# Side-chain choices for a minibinder against a Treponema HI0074 protein

The target, an HI0074 family nucleotidyltransferase substrate binding protein from Treponema: MDNTQNIRWKQRFQNFEKAFLLLKEIVESKDDLSEYEAIVQEGIVQRFEYTFELAWKTLKDKMEFDGISFERISPKYVFKDAYKSKYIDDIDVWIEMTNSRNLMSHTYDSLKLPEILKNIKEEFYPEMLKIYNYFESEI

The starting binder, 86 residues long: HDEDLSEEELSQLEIETRAYEFSDQVAAAVQAGDKARVRELLREYEQADDALAGRLHSAIIGEVGLDPELAAEMRALYAAFLRRVQ

The predicted pose of the binder on its target:
Amino acid sequence: MDNTQNIRWKQRFQNFEKAFLLLKEIVESKDDLSEYEAIVQEGIVQRFEYTFELAWKTLKDKMEFDGISFERISPKYVFKDAYKSKYIDDIDVWIEMTNSRNLMSHTYDSLKLPEILKNIKEEFYPEMLKIYNYFESEI
Amino acid sequence: HDEDLSEEELSQLEIETRAYEFSDQVAAAVQAGDKARVRELLREYEQADDALAGRLHSAIIGEVGLDPELAAEMRALYAAFLRRVQ
């Protein structure tokens, strides 16, 4: 039995990849996400939220696999170490994604939706694509 | 290595830590195919206080979403949570 399938970050990457590829298809199909119908716009935000959750946890698992120890597990601490160790090159975008995730919780959608969609298209998705390509290169 | 954190920042860090630990248990159970364990964990989520419950939902929806039955159960719990906090 091949034990490479039991590597934790690779197992989590499988779920991240599925979520990311669905997000990629819908985000790349339009230059302006506000052109989608409202129900689709809400779906994009929900899909981005859980793709982001899988992304930072996969990153944490990969860094642990590479020998980095975490005393505290949270997005902010993971991104500080990831930036220091060159896993990511734009920590401000990852922090902004974390802040936007908190705004995307079930109570925020009407007044903030256009801004969130613009940020997903222009800032968040491109950074998510970079980390996806990194993970894929490490499989 | 911890920075000086306000009381509010410490409370948020605790919520993130608990949400991560919970989501890791859910992910392990899903990977093992252990649906009984997943449902046991969902009952713990159902019993979480309101401050934690919303964050737990976001943390685990991606972990259970690949199984339609578990995803439907999770959506039902979330809908009940939303009605409770209004």

The site is mostly helical. The target presents basic residues (R8, R12, K18, K57, K60, R101) alongside the aromatics Y50 and W56, with R72 to S74 and H106 in loops. The binder meets it mainly through helices 1 and 3.

All structures and binding effects here are computed predictions, and none comes from an experiment. Each round modifies the parent sequence, meaning the best design so far, and only an improvement replaces it.

## Helix 1 and the N-terminal loop

Round 1, Y20->E, is predicted to reduce binding relative to the parent sequence. The binder's Y20 lies against target W56, K57, K60 and I73 and hydrogen bonds to K60. With glutamate, the binder has no reliable placement. The lysines might seem to invite an acid, but their long hydrocarbon stems probably need a nonpolar partner.

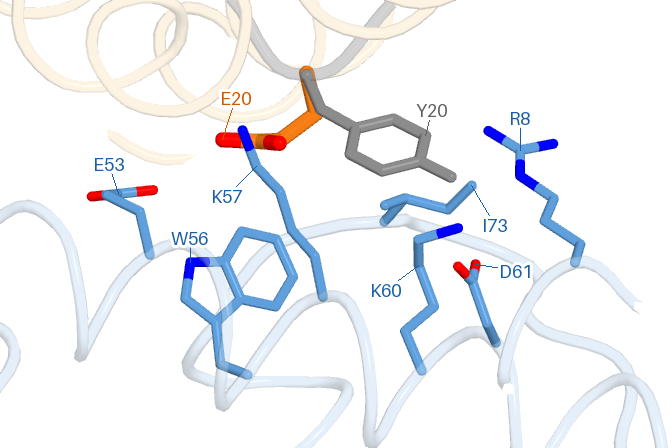
Y20->E among target W56, K57, K60 and I73, with the old side chain gray, the new one orange and target residues blue. Only one of the repeated predictions is pictured each time, with dashes for its possible hydrogen bonds; the text counts only contacts that most of the models share.

With Y20->L in round 2, the predicted verdict is essentially no change, so tyrosine stays. Leucine keeps the same packing partners and gives up the hydrogen bond to target K60, which suggests that nonpolar packing matters more here than the hydroxyl.

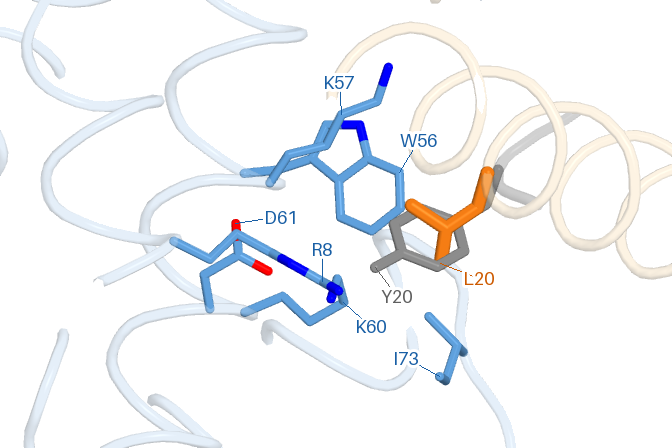
Y20->L beside target W56, K57, K60 and I73.

Round 3 is L13->I/D24->H/F81->Y: likely a far poorer binder than the parent sequence. Beforehand, binder L13 rests on target R72 and Y77, D24 forms salt bridges with target R8 and R12, and F81 meets target H106. The variant's pose is uncertain. Losing the acid is a plausible cause, but the substitutions are not separated.

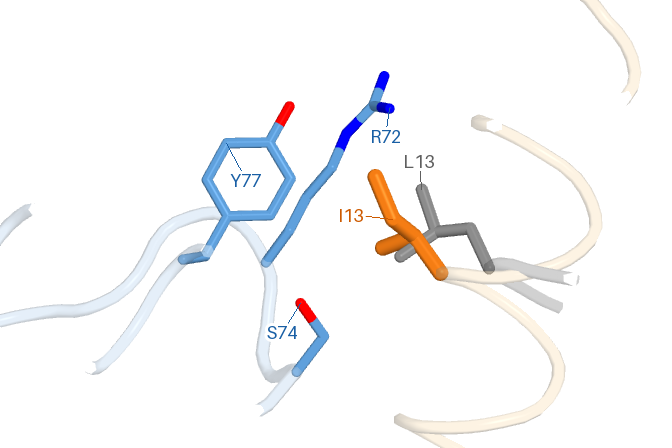
L13->I near target R72, S74 and Y77.

In round 4, H1->Y/L5->W/E16->L loses to the parent sequence on predicted affinity. Binder H1 and L5 only graze target E71 and Y77, respectively, whereas E16 sits against target S74 and P75 and pairs with R101. That makes E16 the natural suspect, although there is no dependable model of the variant complex to check.

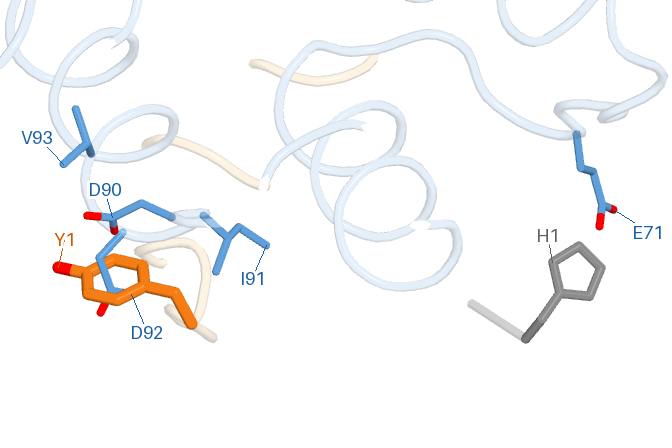
H1->Y, with the variant laid onto the earlier design's pose, near target E71 and D90 to V93.

Round 5, D2->A/E3->F/L82->V, does essentially nothing to modelled binding and is not kept. The salt bridges from binder D2 and E3 to target R72 and K80 disappear, as does the light touch of helix 4's L82 on target H106. The replacements make no lasting contacts. Charge pairs on a loop are often worth little, because water competes for them.

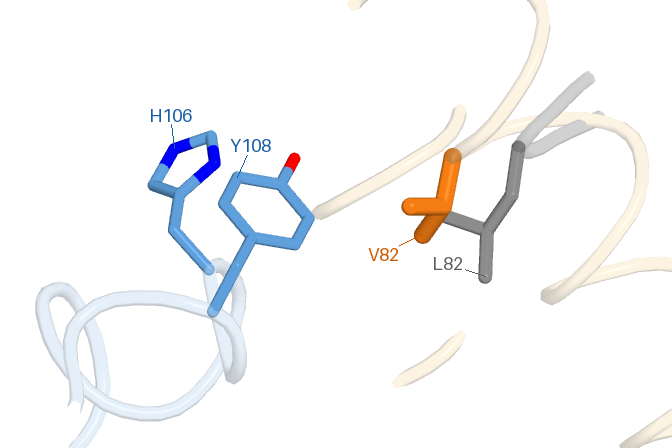
L82->V near target H106 and Y108.

If E3->D is introduced in round 6, binding is expected to stay about level, and E3 remains. The shorter acid loses the bridge to target K80, again suggesting that it is dispensable. Elsewhere, binder S58 gains a hydrogen bond to target S105 and L66 settles against target N15 and Y50, without net benefit.

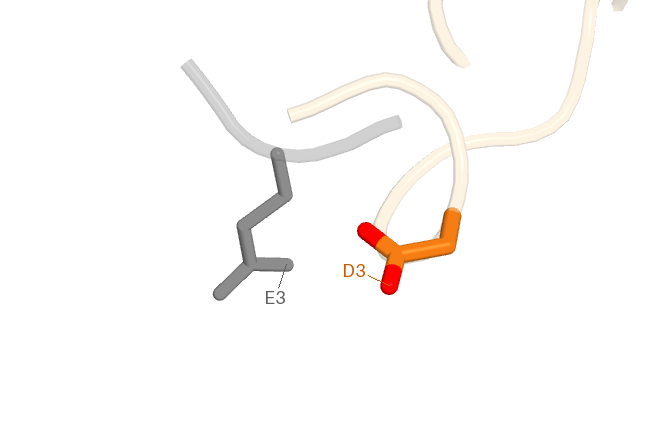
E3->D, with the old binder laid onto the new pose and no target residue close enough to draw.

Round 7 puts D24->Y in the binder: likely poorer than the parent sequence. A neutral ring cannot replace aspartate's salt bridges to target R8 and R12, and the docking becomes uncertain. This arginine pair appears to want a negative charge, though the added bulk could also hurt.

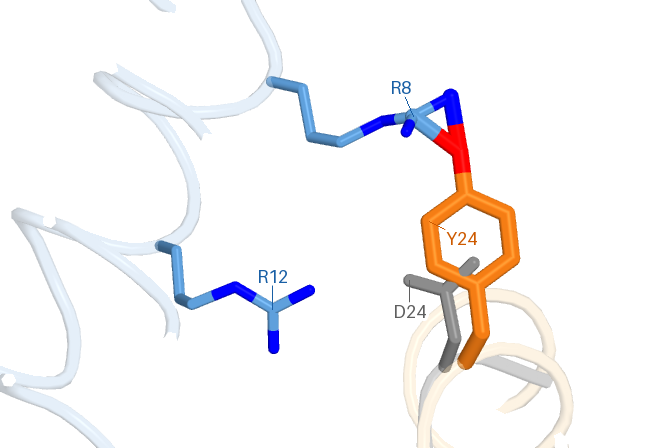
D24->Y facing target R8 and R12.

Round 8's H1->E/Y20->Q/Q31->R variant loses on computed affinity. Binder H1 and Q31 make only glancing contact in the parent sequence, with target E71 and Q11. No trustworthy pose emerges for the variant. A polar amide in Y20's packing site is a likely cause, but it is not isolated.

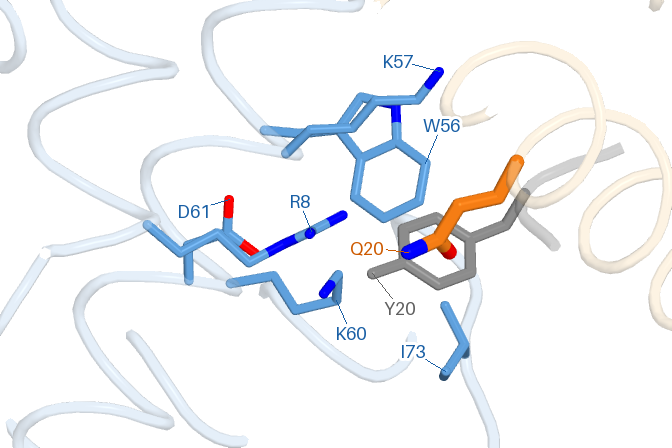
Y20->Q beside target W56, K57, K60 and I73.

What Y20->H does in round 9 is reduce predicted binding. Tyrosine's fit against target W56, K57, K60 and I73 gives way to a poorly defined complex. Since leucine is tolerated, histidine's smaller, polar ring suggests that hydrophobic surface counts for more than aromaticity.

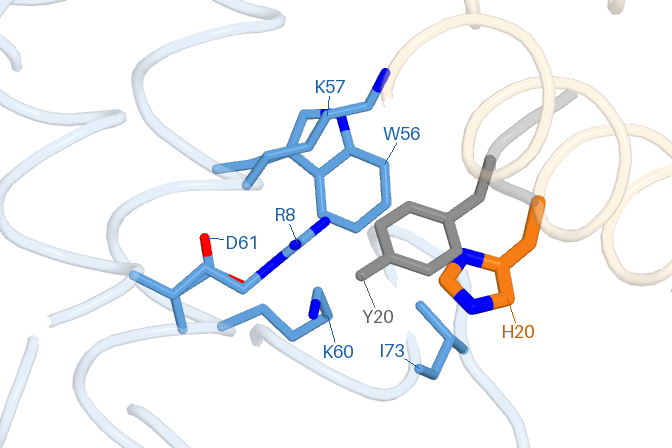
Y20->H beside target W56, K57, K60 and I73.

## Across the face of helices 1 and 3

With G54->D in round 10, the computed verdict is improvement, and D54 joins the parent sequence. This helix 3 glycine has no persistent target contact, and aspartate just brushes target H106. Binder S58 also gains a hydrogen bond to target S105, and L66 reaches target N15, but both appear in round 6 without benefit. The contacts explain little; replacing a flexible glycine may steady the helix.

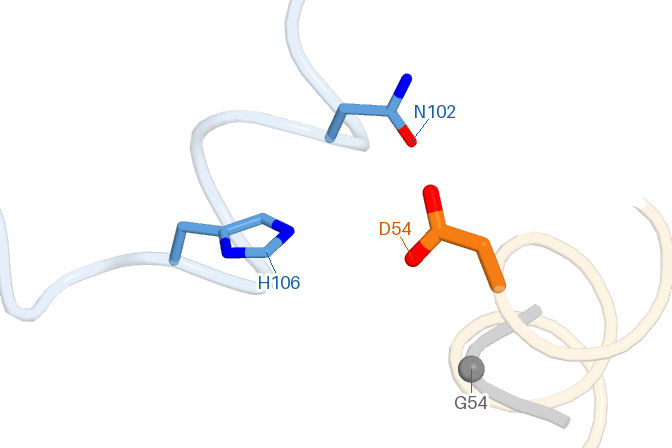
G54->D near target N102 and H106.

Round 11 is H1->E/S23->A/Q86->R: likely a much poorer binder than the new parent sequence. Neither terminal residue holds onto the target beforehand, while binder S23 hydrogen bonds to target K57. Alanine cannot make that bond, and the variant is not reliably placed. This points toward S23 without proving it.

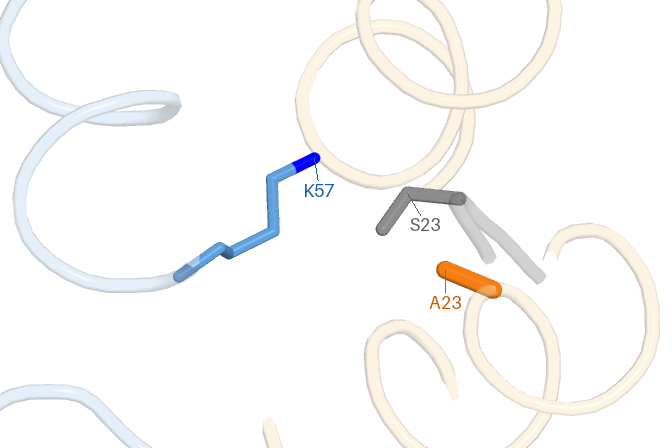
S23->A beside target K57.

In round 12, L66->Q loses on predicted affinity. From the loop after helix 3, leucine covers target N15, K18 and A19, whereas glutamine only skims N15 and K18. Binder S58 also loses its bond to target S105. New packing between binder Q31 and target Q11 apparently does not compensate.

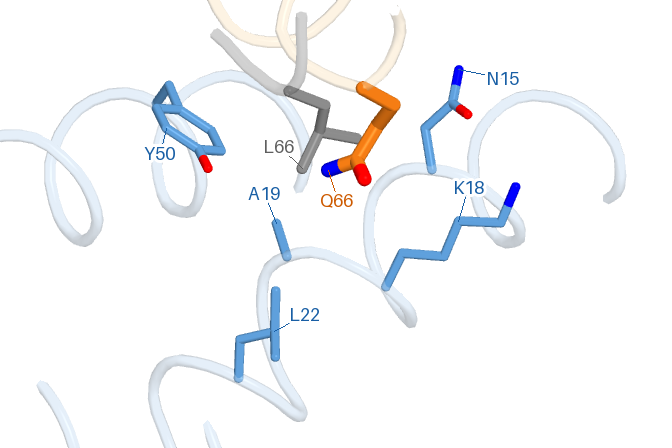
L66->Q near target N15, K18 and A19.

Round 13, Y20->R, sharply reduces modelled binding. In this parent sequence, Y20 has its usual packing plus hydrogen bonds to target R8 and K60. Arginine yields no convincing pose, plausibly because it puts a positive charge among target R8, K57 and K60 while removing nonpolar surface.

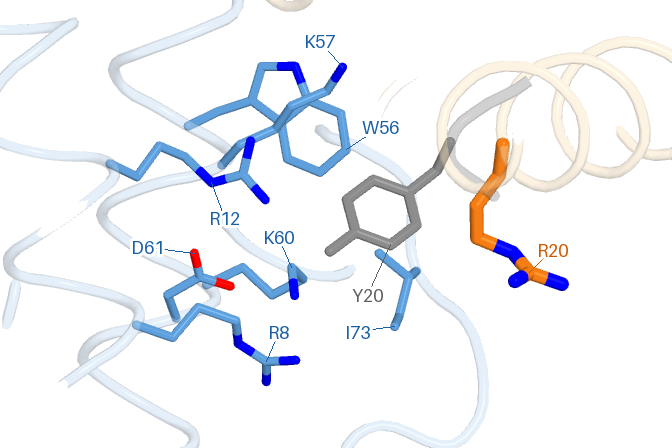
Y20->R among target R8, W56, K57 and K60.

If T17->L is introduced in round 14, the expected result is impaired binding. On helix 1, threonine lightly touches target R72 and I73, and leucine keeps only the touch on I73. Binder L82 meanwhile gains packing against target Y108. These small shifts do not clearly explain the loss.

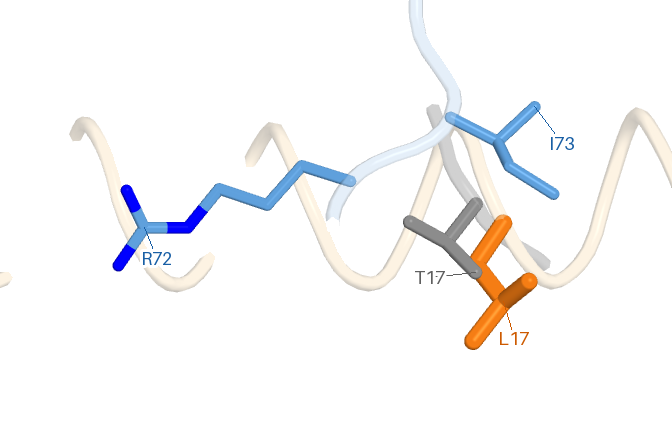
T17->L beside target R72 and I73.

## Helix 3 and the surface around target Y50

Round 15 places G62->I in the binder: likely far poorer than the parent sequence. Glycine sits in light contact with target Y50, E53 and L54, and isoleucine leaves the binding mode unresolved. The helix probably approaches too closely here to fit a branched side chain.

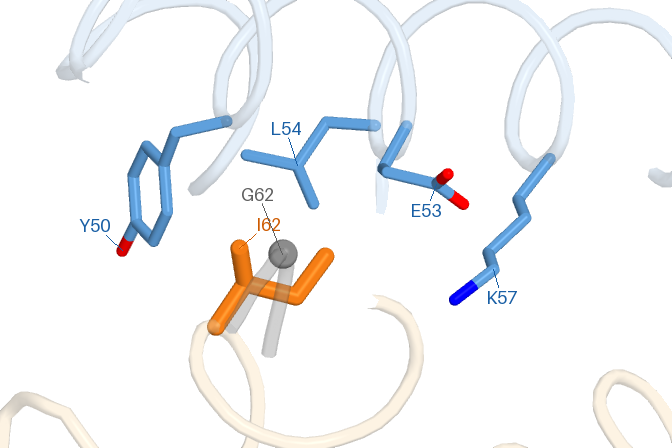
G62->I facing target Y50, E53, L54 and K57.

In round 16, G65->W wins on predicted affinity and is carried forward. Glycine scarcely reaches target Y50. Tryptophan spreads across target K18, A19, L22 and Y50 and hydrogen bonds to N15. The indole seems to fill a largely nonpolar patch while offering a donor to its polar edge.

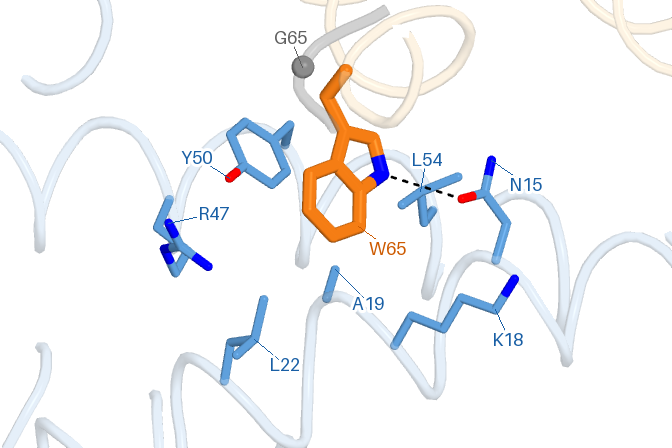
G65->W among target N15, K18, A19, L22 and Y50.

Round 17, W65->H, lowers computed binding, so tryptophan stays. Histidine retains only the packing against target Y50, and binder S58 loses its hydrogen bond to target E49. With these neighbors, the smaller ring apparently fails to span the patch.

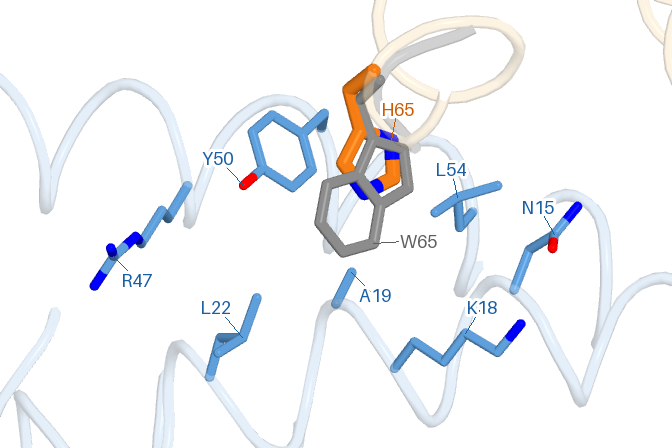
W65->H near target N15, K18, A19, L22 and Y50.

With I61->L/W65->H/L66->Q in round 18, the predicted verdict is a large improvement, and all three are kept. Binder L61 contacts target Q46 as well as the Y50 that isoleucine meets. H65 keeps tryptophan's bond to target N15 and its packing on K18, A19 and Y50, though not L22. Q66 still lies against target K18 and adds hydrogen bonds to N15 and K18. On helix 4, binder R75 now bonds to and rests against target Q46. Hydrogen bonds from binder D2, S58 and the A59 backbone, to target Y77, S105 and K57 respectively, are lost.

H65 and Q66 each fare worse when introduced singly, Q66 in a parent that still has G65. Leucine may reseat the helix so that both polar groups find partners, or those two may support each other. L61 is never tried alone, so the credit belongs to the combination.

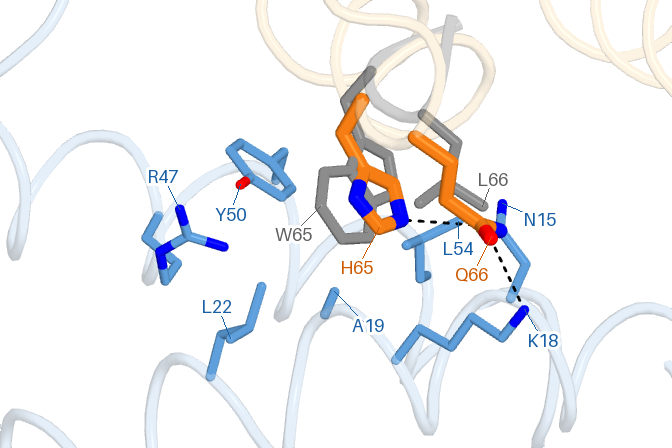
W65->H/L66->Q near target N15, K18, A19 and Y50.

## The whole interface

The best design overall comes from round 18. It carries G54->D/I61->L/G65->H/L66->Q relative to the start and is predicted to bind far better, with a confidently modelled interface.

Its sequence: HDEDLSEEELSQLEIETRAYEFSDQVAAAVQAGDKARVRELLREYEQADDALADRLHSAILGEVHQDPELAAEMRALYAAFLRRVQ

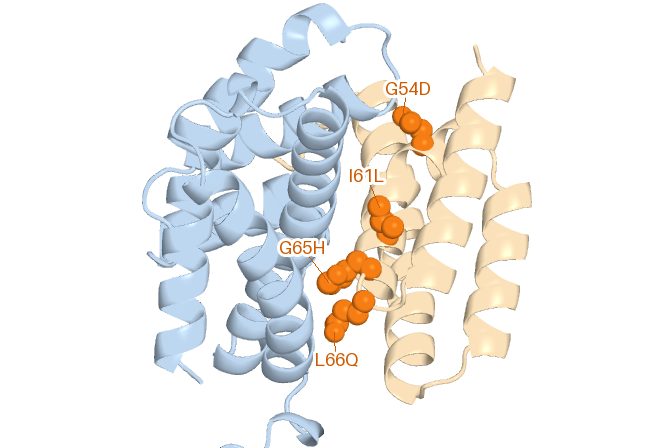
The whole final complex, with the target pale blue, the binder pale orange and side chains that differ from the start as orange spheres.

On binder helix 1, the predictions favor a hydrophobic side chain at 20, tyrosine or leucine, against target W56, I73 and the lysine stems. They also favor an acid at 24 for target R8 and R12. Keeping E16 for target R101 and S23 for target K57 looks prudent, though that evidence comes from combined substitutions.

On helix 3, they favor aspartate at 54, which hydrogen bonds to target H106 in the best design, and glycine at 62. Binder R55 and E63, never varied, pair with target E53 and with R12 and K57, respectively. Around target N15, K18 and Y50, binder W65 with L66 does well, and L61, H65 and Q66 together do much better.

The predictions argue against charged or strongly polar replacements at 20, tyrosine at 24, leucine at 17, bulk at 62, and introducing H65 or Q66 alone. The binder's N-terminal salt bridges appear to matter little.